# Mutations in an antibody Fv against ThiS

The target is the sulfur carrier protein ThiS from Bacillales.

Target sequence: MNLIINSDEVLVDDAVSTVADLLSYFELDQKVAIVELNRVILEKSKHADARLANGDVVEIVHFVGGG

Starting Fv, numbered sequentially along each chain: VH: EVQLVESGGGLVQPGGSLRLSCAASGFTISSDPMHWVRQAPGKGLEWVAYIYAKADIRDYADSVKGRFTISADTSKNTAYLQMNSLRAEDTAVYYCSRQTKIGIGYYAFVYWGQGTLVTVSS VL: DIQMTQSPSSLSASVGDRVTITCRASQAIRKYVAWYQQKPGKAPKLLIYAASKLLSGVPSRFSGSGSGTDFTLTISSLQPEDFATYYCQSNFVDSTFGQGTKVEIK

Co-folded model of the target and the binder:
């Protein structure tokens, strides 16, 4: 699957199908992250159900905060 | 050119209040998380708080929760740290920093201001 | 929260020496480590991110390595301008700095 992630064209494994899968693929699944999929900010509760398609534009913002 | 300028530091008594400002130029302050990091005299760096204004998200270190409030005014391109119930241990140079995306899953504090000194003393 | 323990707290070295500073995380943080240089009276300056990636404009004598819990900053040939305090920082689930390592030229 070919995606645009943080303005870069990225080829990801075909096993990646959801936003949650994408976060796990980049080892971000244990981080606090905001995902914008095609200019729509997704709530964390929707990451597991938000399906990715070839050519999707994704912005991933993760935070580092208190413990 | 990205620049950050802190202001609002000074001498204040314990229990007092102070508001710090971080004026940003060269980028829109809501586009990236903004952080406050402090350094007590002769000591190391301590993270204090962040705000991501685009999503209205903020968080604080345990040592300042309930006393400090981080905010941003996008019309002035400025972040703020409201510090209430100040204690001697809050004495530090306060830096603001922009959390900069460096790649997928990687961020760093690339841009820092010059710092503003807060002294809490009787 | 994650604790970052730096070693040594300070060191003295001569110009041209190889200097090694270590940082240990209290739990695995993969490669989410940054290294900063700070000179007296100045803000910290980013050197290394993602454990080993050199920020553009930083001299190639600086390098970083490590993954998991143990991380190293190396200065291959110490220069007079490298006199500073160095900090590691966890960028995983929190933002925790090490206590710093002061490098003195002598």
């Amino acid at each position: 699957m070919n995606l645009i992630i943080n303005s870069d064209e990225v080829l990801v494994d075909d096993a990646v199908s959801t936003v949650a899968d994408l976060l796990s693929y980049f080892e971000l699944d244990q981080k606090v992250a905001i995902v914008e999929l095609n200019r729509v900010i997704l709530e964390k509760s929707k990451h597991a159900d938000a399906r990715l398609a070839n050519g999707d534009v994704v912005e991933i913002v993760h935070f580092v905060g208190g413990g | 050119e990205v620049q950050l300028v802190e202001s609002g530091g000074g001498l204040v008594q314990p229990g007092g209040s102070l508001r710090l400002s971080c004026a940003a130029s060269g980028f829109t302050i809501s586009s990236d998380p903004m952080h406050w990091v402090r350094q007590a005299p002769g000591k190391g760096l301590e993270w204090v708080a962040y705000i991501y204004a685009k999503a209205d998200i903020r968080d604080y270190a345990d040592s300042v929760k309930g006393r400090f409030t981080i905010s941003a005014d996008t019309s002035k391109n400025t972040a703020y740290l409201q510090m209430n119930s100040l204690r001697a241990e809050d004495t530090a140079v306060y830096y603001c920093s922009r959390q900069t995306k460096i790649g997928i899953g990687y961020y760093a504090f690339v841009y820092w201001g010059q710092g503003t000194l807060v002294t809490v003393s009787s | 929260d994650i604790q970052m323990t730096q070693s040594p707290s300070s060191l003295s070295a001569s110009v041209g020496d190889r200097v090694t500073i270590t940082c240990r995380a209290s739990q695995a943080i993969r490669k989410y480590v940054a290294w900063y240089q700070q000179k007296p009276g100045k803000a910290p300056k980013l050197l290394i991110y993602a454990a080993s990636k050199l920020l553009s404009g930083v001299p190639s004598r600086f390098s970083g390595s490590g993954s998991g819990t143990d991380f190293t900053l190396t200065i291959s040939s110490l220069q007079p301008e490298d006199f500073a305090t160095y900090y590691c920082q966890s960028n995983f689930v929190d933002s925790t700095f090490g206590q710093g390592t002061k490098v003195e030229i002598k």

All structures and binding effects described here, however plausible, are computed rather than measured.

## Heavy-chain I57V + Y106F

The starting Fv is the first reference, the design a variant is built on and compared with. Its heavy-chain I57 rests against target I34 and F63, while heavy-chain Y106 only grazes target H62. With I57V + Y106F, the Fv is predicted to bind about as strongly, and neither mutation is kept.

V57 retains only a marginal contact with target I34, and F106 remains peripheral. Heavy-chain Y52 and A55 now reach I34, perhaps offsetting losses that include the hydrogen bond from heavy-chain Y107 to target I60.

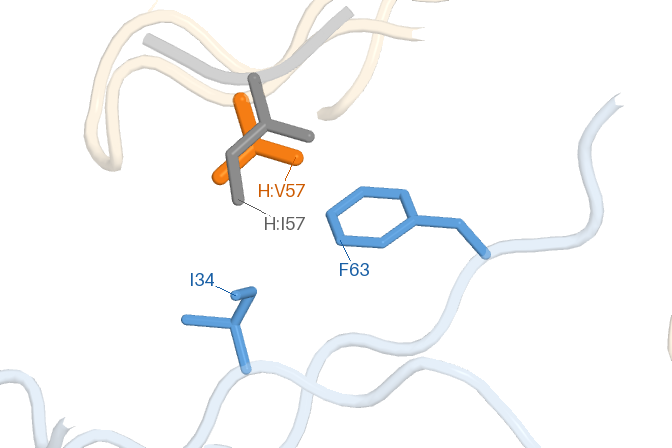
Heavy-chain I57V beside target I34 and F63, with the old side chain gray, the new one orange and target residues blue. In every panel, a dashed line is a polar contact in that particular model; the text goes by what most predictions agree on, which may be fewer bonds.

## Light-chain Y32S + D94Y

Light-chain Y32 hydrogen-bonds to the backbone of target E27 and lies against K31, while light-chain D94 touches target G66. The modelled interaction with the Y32S + D94Y variant is essentially unaffected, so the reference stays.

S32 hydrogen-bonds to target K31, and Y94 covers target G66 and G67. Light-chain N91 and F92 lose their backbone hydrogen bonds to K31, but new bonds to the target V64 backbone may compensate.

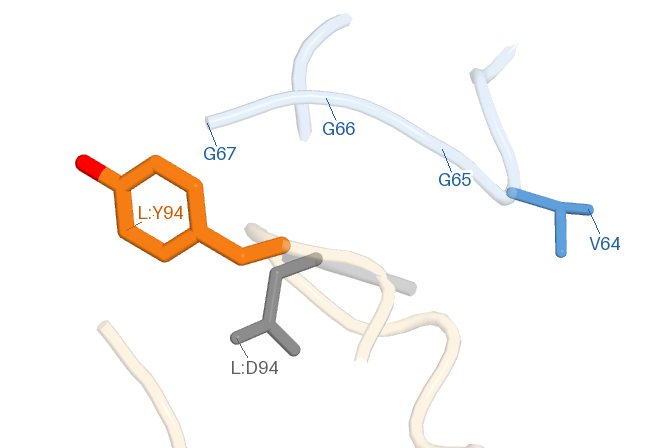
Light-chain D94Y with target V64 through G67.

## Heavy-chain F109L

Heavy-chain F109, in CDR-H3, sits against target V64. Binding-wise, the F109L variant is predicted to be improved, and it becomes the reference.

L109 has no persistent target contact. Heavy-chain K101 gains a contact with target N6, and light-chain F92 stops packing against target K31. These changes do not readily explain the gain, though a smaller hydrophobic residue may let the loop settle better.

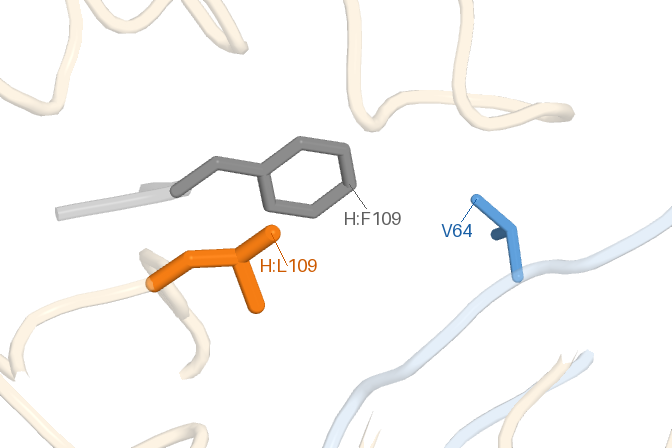
Heavy-chain F109L with target V64.

## Heavy-chain K101R + light-chain F92K

Heavy-chain K101 touches target N6 and forms a salt bridge with E59, while light-chain F92 just brushes target V64. The predicted annotation for K101R + F92K is affinity-reducing, and the variant is dropped.

Its pose is too uncertain for contacts to be read. A lysine at light-chain 92 might be repelled by nearby target K31, but this variant cannot separate the two mutations.

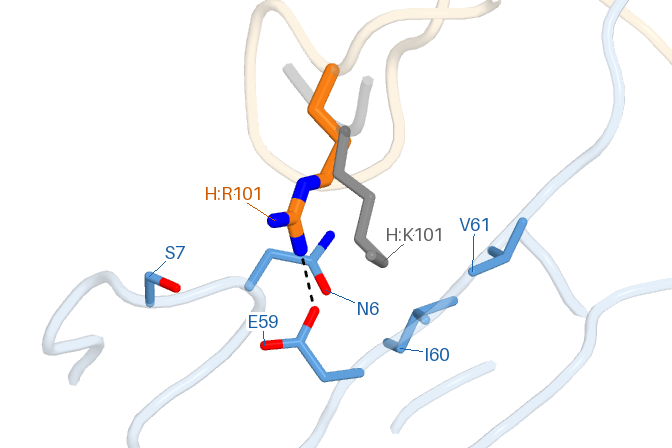
Heavy-chain K101R with target N6, S7 and E59 through V61.

## Heavy-chain K101R + G105V

Heavy-chain K101 again starts against target N6 and E59, and heavy-chain G105 hydrogen-bonds through its backbone to target H62. On the computed evidence, the K101R + G105V variant may well bind far more tightly than the reference. Both mutations are carried forward.

R101 trades the salt bridge with target E59 for one with D8 and hydrogen-bonds to the N6 backbone. V105 keeps the bond to H62 while adding contacts with target F26 and L28, plausibly covering a hydrophobic patch that glycine cannot. The heavy-chain I104 backbone also bonds to N6, and heavy-chain L109 and light-chain Q89 engage target V64. Neither mutation can be credited alone.

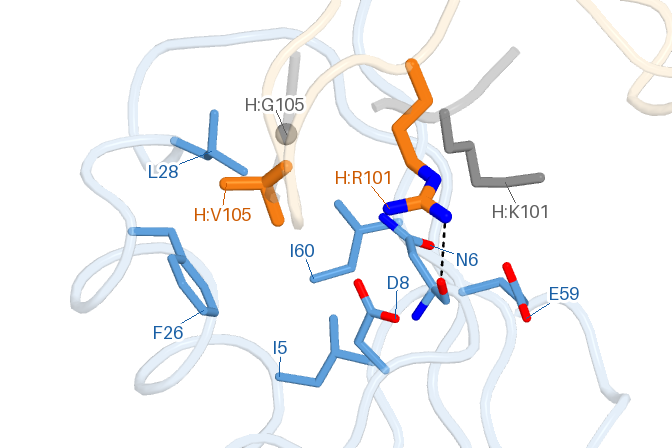
Heavy-chain K101R + G105V among target residues including N6, D8, F26, L28 and E59.

## Heavy-chain P33R + K54R

Heavy-chain P33, in CDR-H1, lies against target V61 and F63, and heavy-chain K54, in CDR-H2, forms a salt bridge with target E36. If the Fv is mutated by P33R + K54R, it is expected to bind much less strongly. The reference stands.

No reliable pose emerges. Since K54R preserves the charge, the likelier cause is a long, charged R33 crowding a hydrophobic surface, although neither mutation is tested alone.

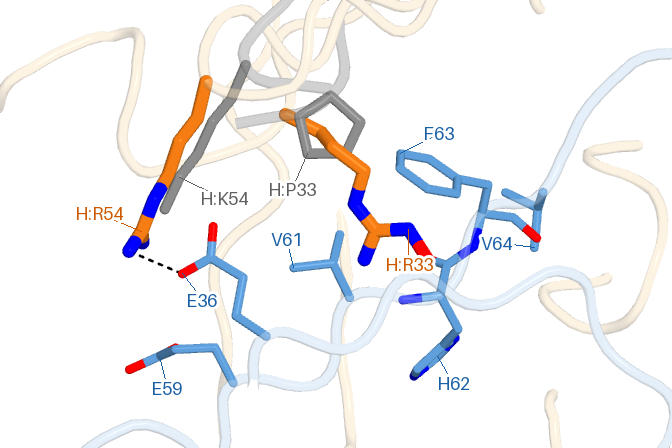
Heavy-chain P33R + K54R with target E36, E59 and V61 through V64.

## Light-chain R30T + Q89R

Light-chain R30 bonds to the target E27 backbone and forms a salt bridge with D29, while light-chain Q89 bonds to the target V64 backbone. The predicted interaction with the R30T + Q89R variant is about the same, and the pair is not adopted.

T30 merely touches E27, while R89 preserves the hydrogen bond to V64. The D29 salt bridge appears dispensable here, perhaps because water competes well for such charges.

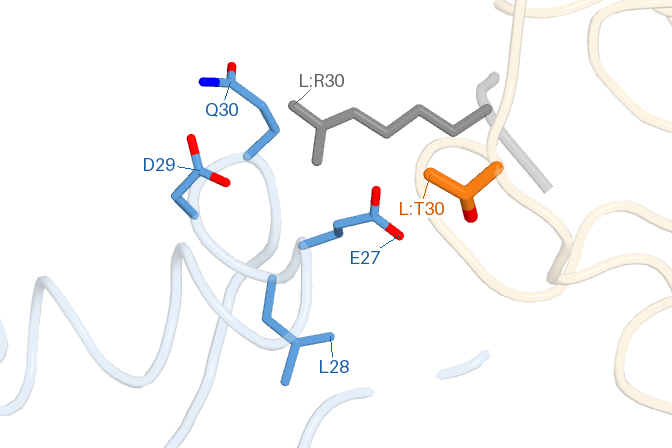
Light-chain R30T with target E27 through Q30.

## Heavy-chain Y50F + Q99Y

Heavy-chain Y50 lines target F63, G65 and G66. Heavy-chain Q99 touches target V64 and hydrogen-bonds to the backbone at H62 and V64. In predicted binding, the Y50F + Q99Y variant is severely impaired, and it is discarded.

F50 still lies along target F63 to G65. Y99 touches V64 but makes neither hydrogen bond, and heavy-chain H35 loses its contact with V64. Replacing a backbone-binding amide with a bulky ring probably hurts, though the missing Y50 hydroxyl may also matter.

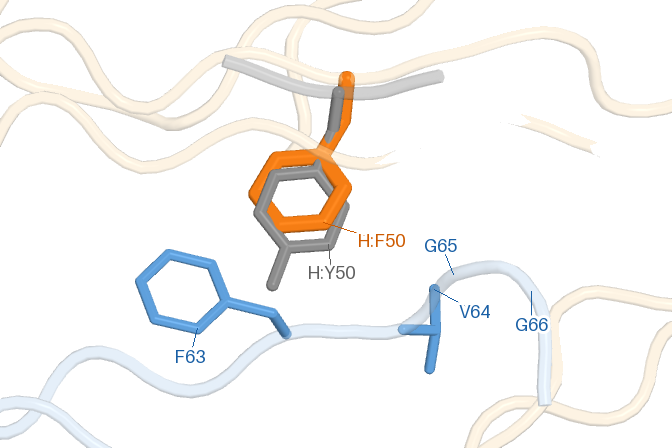
Heavy-chain Y50F with target F63 through G66.

## Heavy-chain K54I + L109S

Heavy-chain K54 pairs with target E36, and heavy-chain L109 contacts target V64. The computed annotation for K54I + L109S is strongly affinity-reducing, so the reference is retained.

I54 only skims target I41, S109 makes no lasting contact, and heavy-chain Q99 and light-chain Q89 lose their bonds to the V64 backbone. The lost charge pair, poorer hydrophobic support around V64, or both could be responsible.

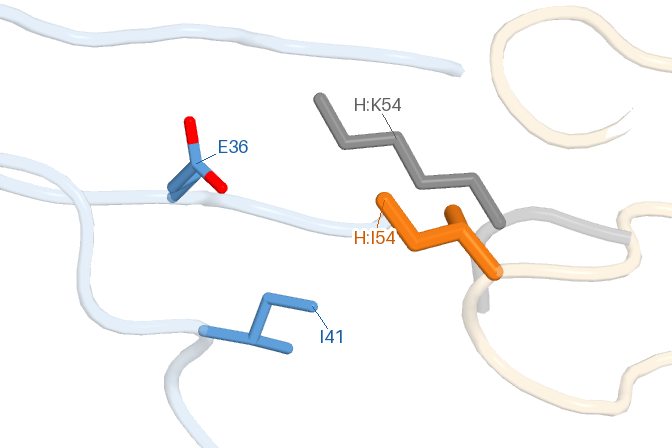
Heavy-chain K54I with target E36 and I41.

## Heavy-chain Y52V

Heavy-chain Y52, in CDR-H2, spans target I34, V61 and F63. Taken alone, Y52V is predicted to make the Fv bind far less tightly than the reference, and it is not kept.

V52 reaches only I34. Valine is hydrophobic, but it seems too short to cover the patch that the aromatic ring does.

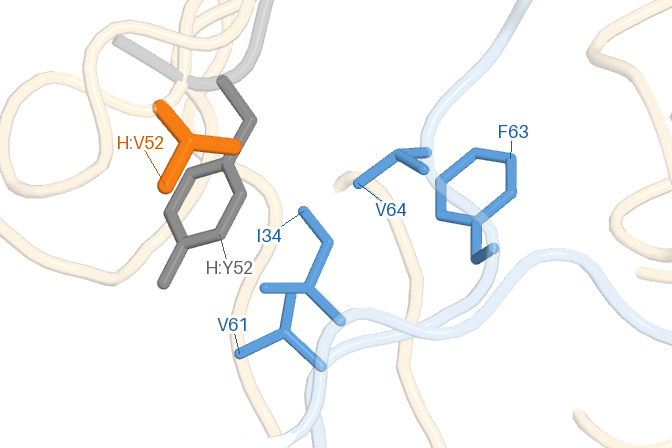
Heavy-chain Y52V with target I34, V61, F63 and V64.

## Heavy-chain Y107G + light-chain R30G

Heavy-chain Y107 bonds to the target I60 backbone and lies over V61 and H62, while light-chain R30 engages target E27 and D29. With Y107G + R30G, the Fv is expected to bind much less strongly, and both mutations are set aside.

G107 hardly reaches H62, and G30 has no stable target contact. Because light-chain R30 was replaced earlier without evident cost, losing the tyrosine is the likelier cause, although glycine could loosen either loop.

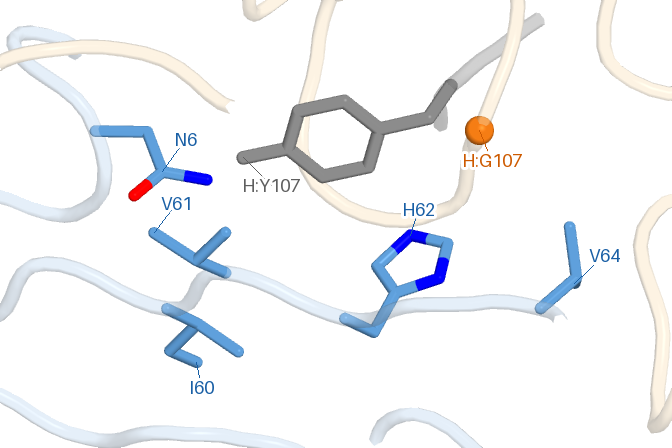
Heavy-chain Y107G with target N6, I60, V61, H62 and V64.

## Heavy-chain Y52R

In the reference, the ring of heavy-chain Y52 covers target I34, V61 and F63. The modelled interaction with the Y52R variant suffers greatly, so tyrosine stays.

R52 still touches V61 and F63 and forms salt bridges with target E36 and E59, but loses I34. Those bridges may not repay the cost of partly burying a charge. Together with Y52V, this suggests that the site prefers a broad, uncharged ring.

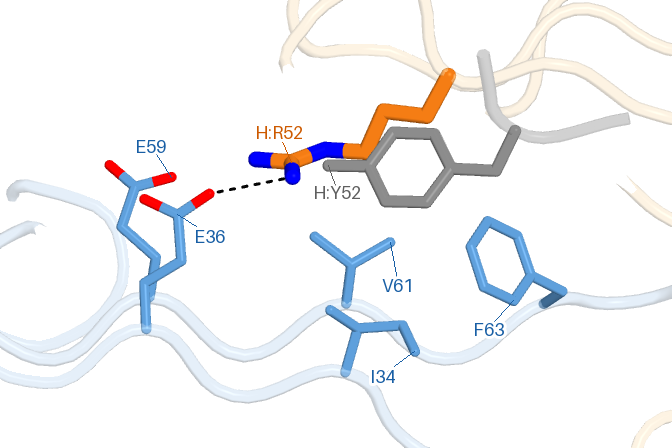
Heavy-chain Y52R with target I34, E36, E59, V61 and F63.

## Light-chain F92Y + D94N

Light-chain F92 lies against target Q30 and K31, with its backbone bonded to K31, and light-chain D94 touches target G67. Binding-wise, the F92Y + D94N variant is predicted to be essentially unchanged, and the reference holds.

Y92 reproduces the phenylalanine's contacts, and N94 only brushes target G66 and G67. The extra hydroxyl and the lost charge appear to matter little here.

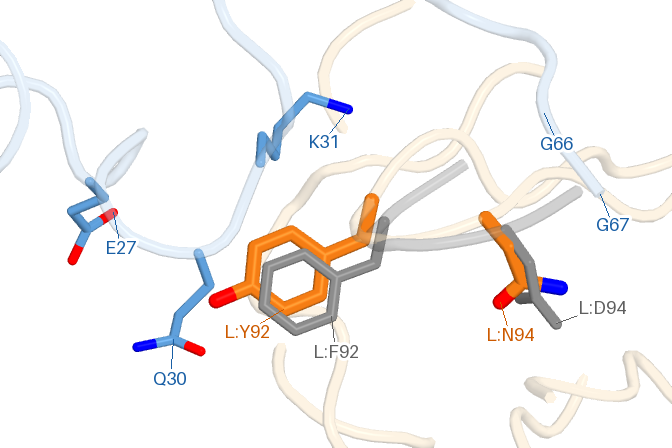
Light-chain F92Y + D94N with target E27, Q30, K31, G66 and G67.

## Heavy-chain I57S + Y107R

Heavy-chain I57 touches target I34, while heavy-chain Y107 covers target V61 and H62 and bonds to the I60 backbone. The predicted annotation for I57S + Y107R is strongly affinity-reducing, and the variant is dropped.

S57 has only glancing contacts with target I34 and F63. R107 keeps V61 and bonds through its backbone to H62, but the I60 bond is gone. This again points to a preference for tyrosine at 107, though the polar S57 may contribute.

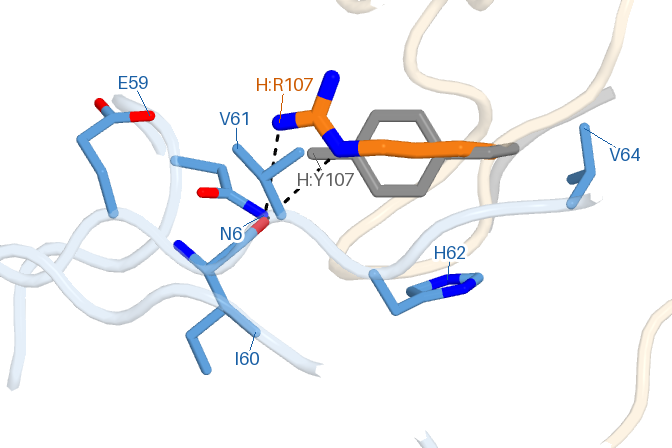
Heavy-chain Y107R with target N6, E59 through H62, and V64.

## Heavy-chain Y50D + L109Q

Heavy-chain Y50 runs along target F63, G65 and G66, and heavy-chain L109 meets target V64. By prediction, the Y50D + L109Q variant may well bind far less tightly than the reference, which stays in place.

D50 touches only F63, Q109 has no consistent contact, and light-chain hydrogen bonds to the target backbone at V64 and G66 disappear. Both mutations put more polar groups around F63 and V64, probably unsettling the target's tail.

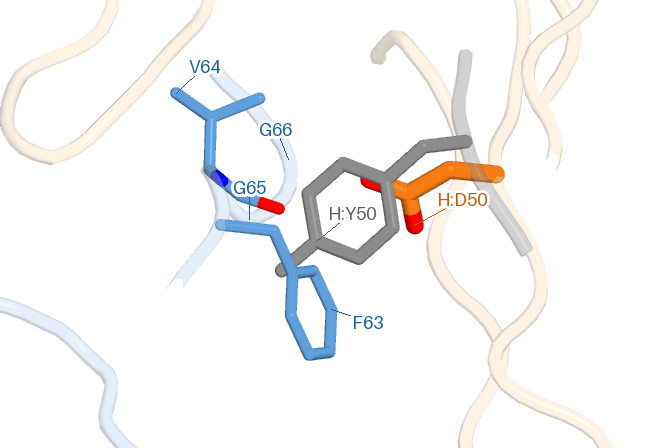
Heavy-chain Y50D with target F63 through G66.

## Heavy-chain I104L + light-chain Y32F

Heavy-chain I104 sits among target I5, V10 and F26, with its backbone bonded to N6. Light-chain Y32 touches target L28 and K31 and bonds to the E27 backbone. With I104L + Y32F, the Fv is predicted to bind more strongly, and this variant becomes the reference.

L104 keeps the isoleucine's contacts and adds target D8. F32 gives up the hydrogen bond but still meets L28 and K31. Light-chain V93 now touches target Q30, and light-chain S95 bonds to the target V64 backbone. Leucine's different branching may fit better, but either mutation could supply the gain.

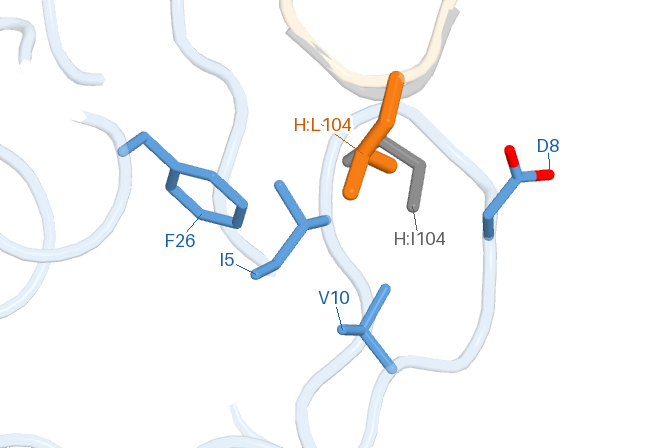
Heavy-chain I104L with target I5, D8, V10 and F26.

## Heavy-chain K101R + I104L + G105V + F109L + light-chain Y32F

The best design overall combines these retained mutations and is predicted, with a confidently modelled interface, to bind far more strongly than the starting Fv.

Final sequence: VH: EVQLVESGGGLVQPGGSLRLSCAASGFTISSDPMHWVRQAPGKGLEWVAYIYAKADIRDYADSVKGRFTISADTSKNTAYLQMNSLRAEDTAVYYCSRQTRIGLVYYALVYWGQGTLVTVSS VL: DIQMTQSPSSLSASVGDRVTITCRASQAIRKFVAWYQQKPGKAPKLLIYAASKLLSGVPSRFSGSGSGTDFTLTISSLQPEDFATYYCQSNFVDSTFGQGTKVEIK

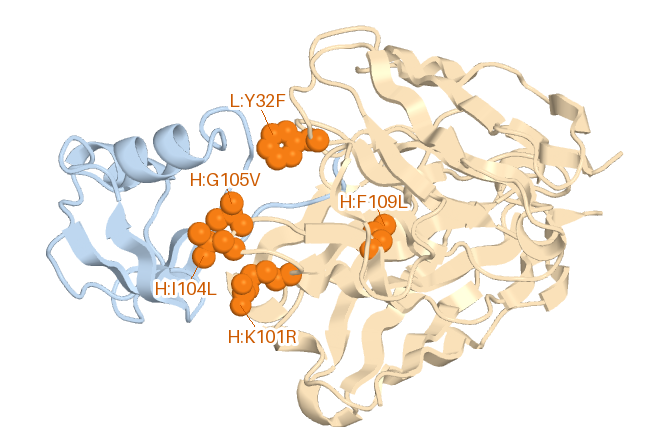
The whole final complex, with ThiS pale blue, the Fv pale orange and the side chains that differ from the start as orange spheres.

## What ThiS wants from a binder

The predictions favor hydrophobic cover and backbone hydrogen bonds along the target's C-terminal stretch, I60 to G67. On the heavy chain, that means tyrosines at 50, 52 and 107, a compact P33, the amide of Q99 and leucine at 109, with a positive residue at 54 facing target E36. Only 52 and 109 are tested singly, so the other preferences are inferred from pairs.

They also favor a CDR-H3 that reaches the patch around target I5, V10 and F26 with aliphatic heavy-chain L104 and V105, alongside heavy-chain R101 at target N6. The light chain appears more tolerant, notably at 94, while aromatic residues at 32 and 92 suit the surface around target K31.

The changes to avoid, by these predictions, are shrinking the central tyrosines, putting a bulky ring at heavy-chain 99, and placing charged or strongly polar side chains against target V61, F63 and V64 where hydrophobic ones now sit, even when new salt bridges result.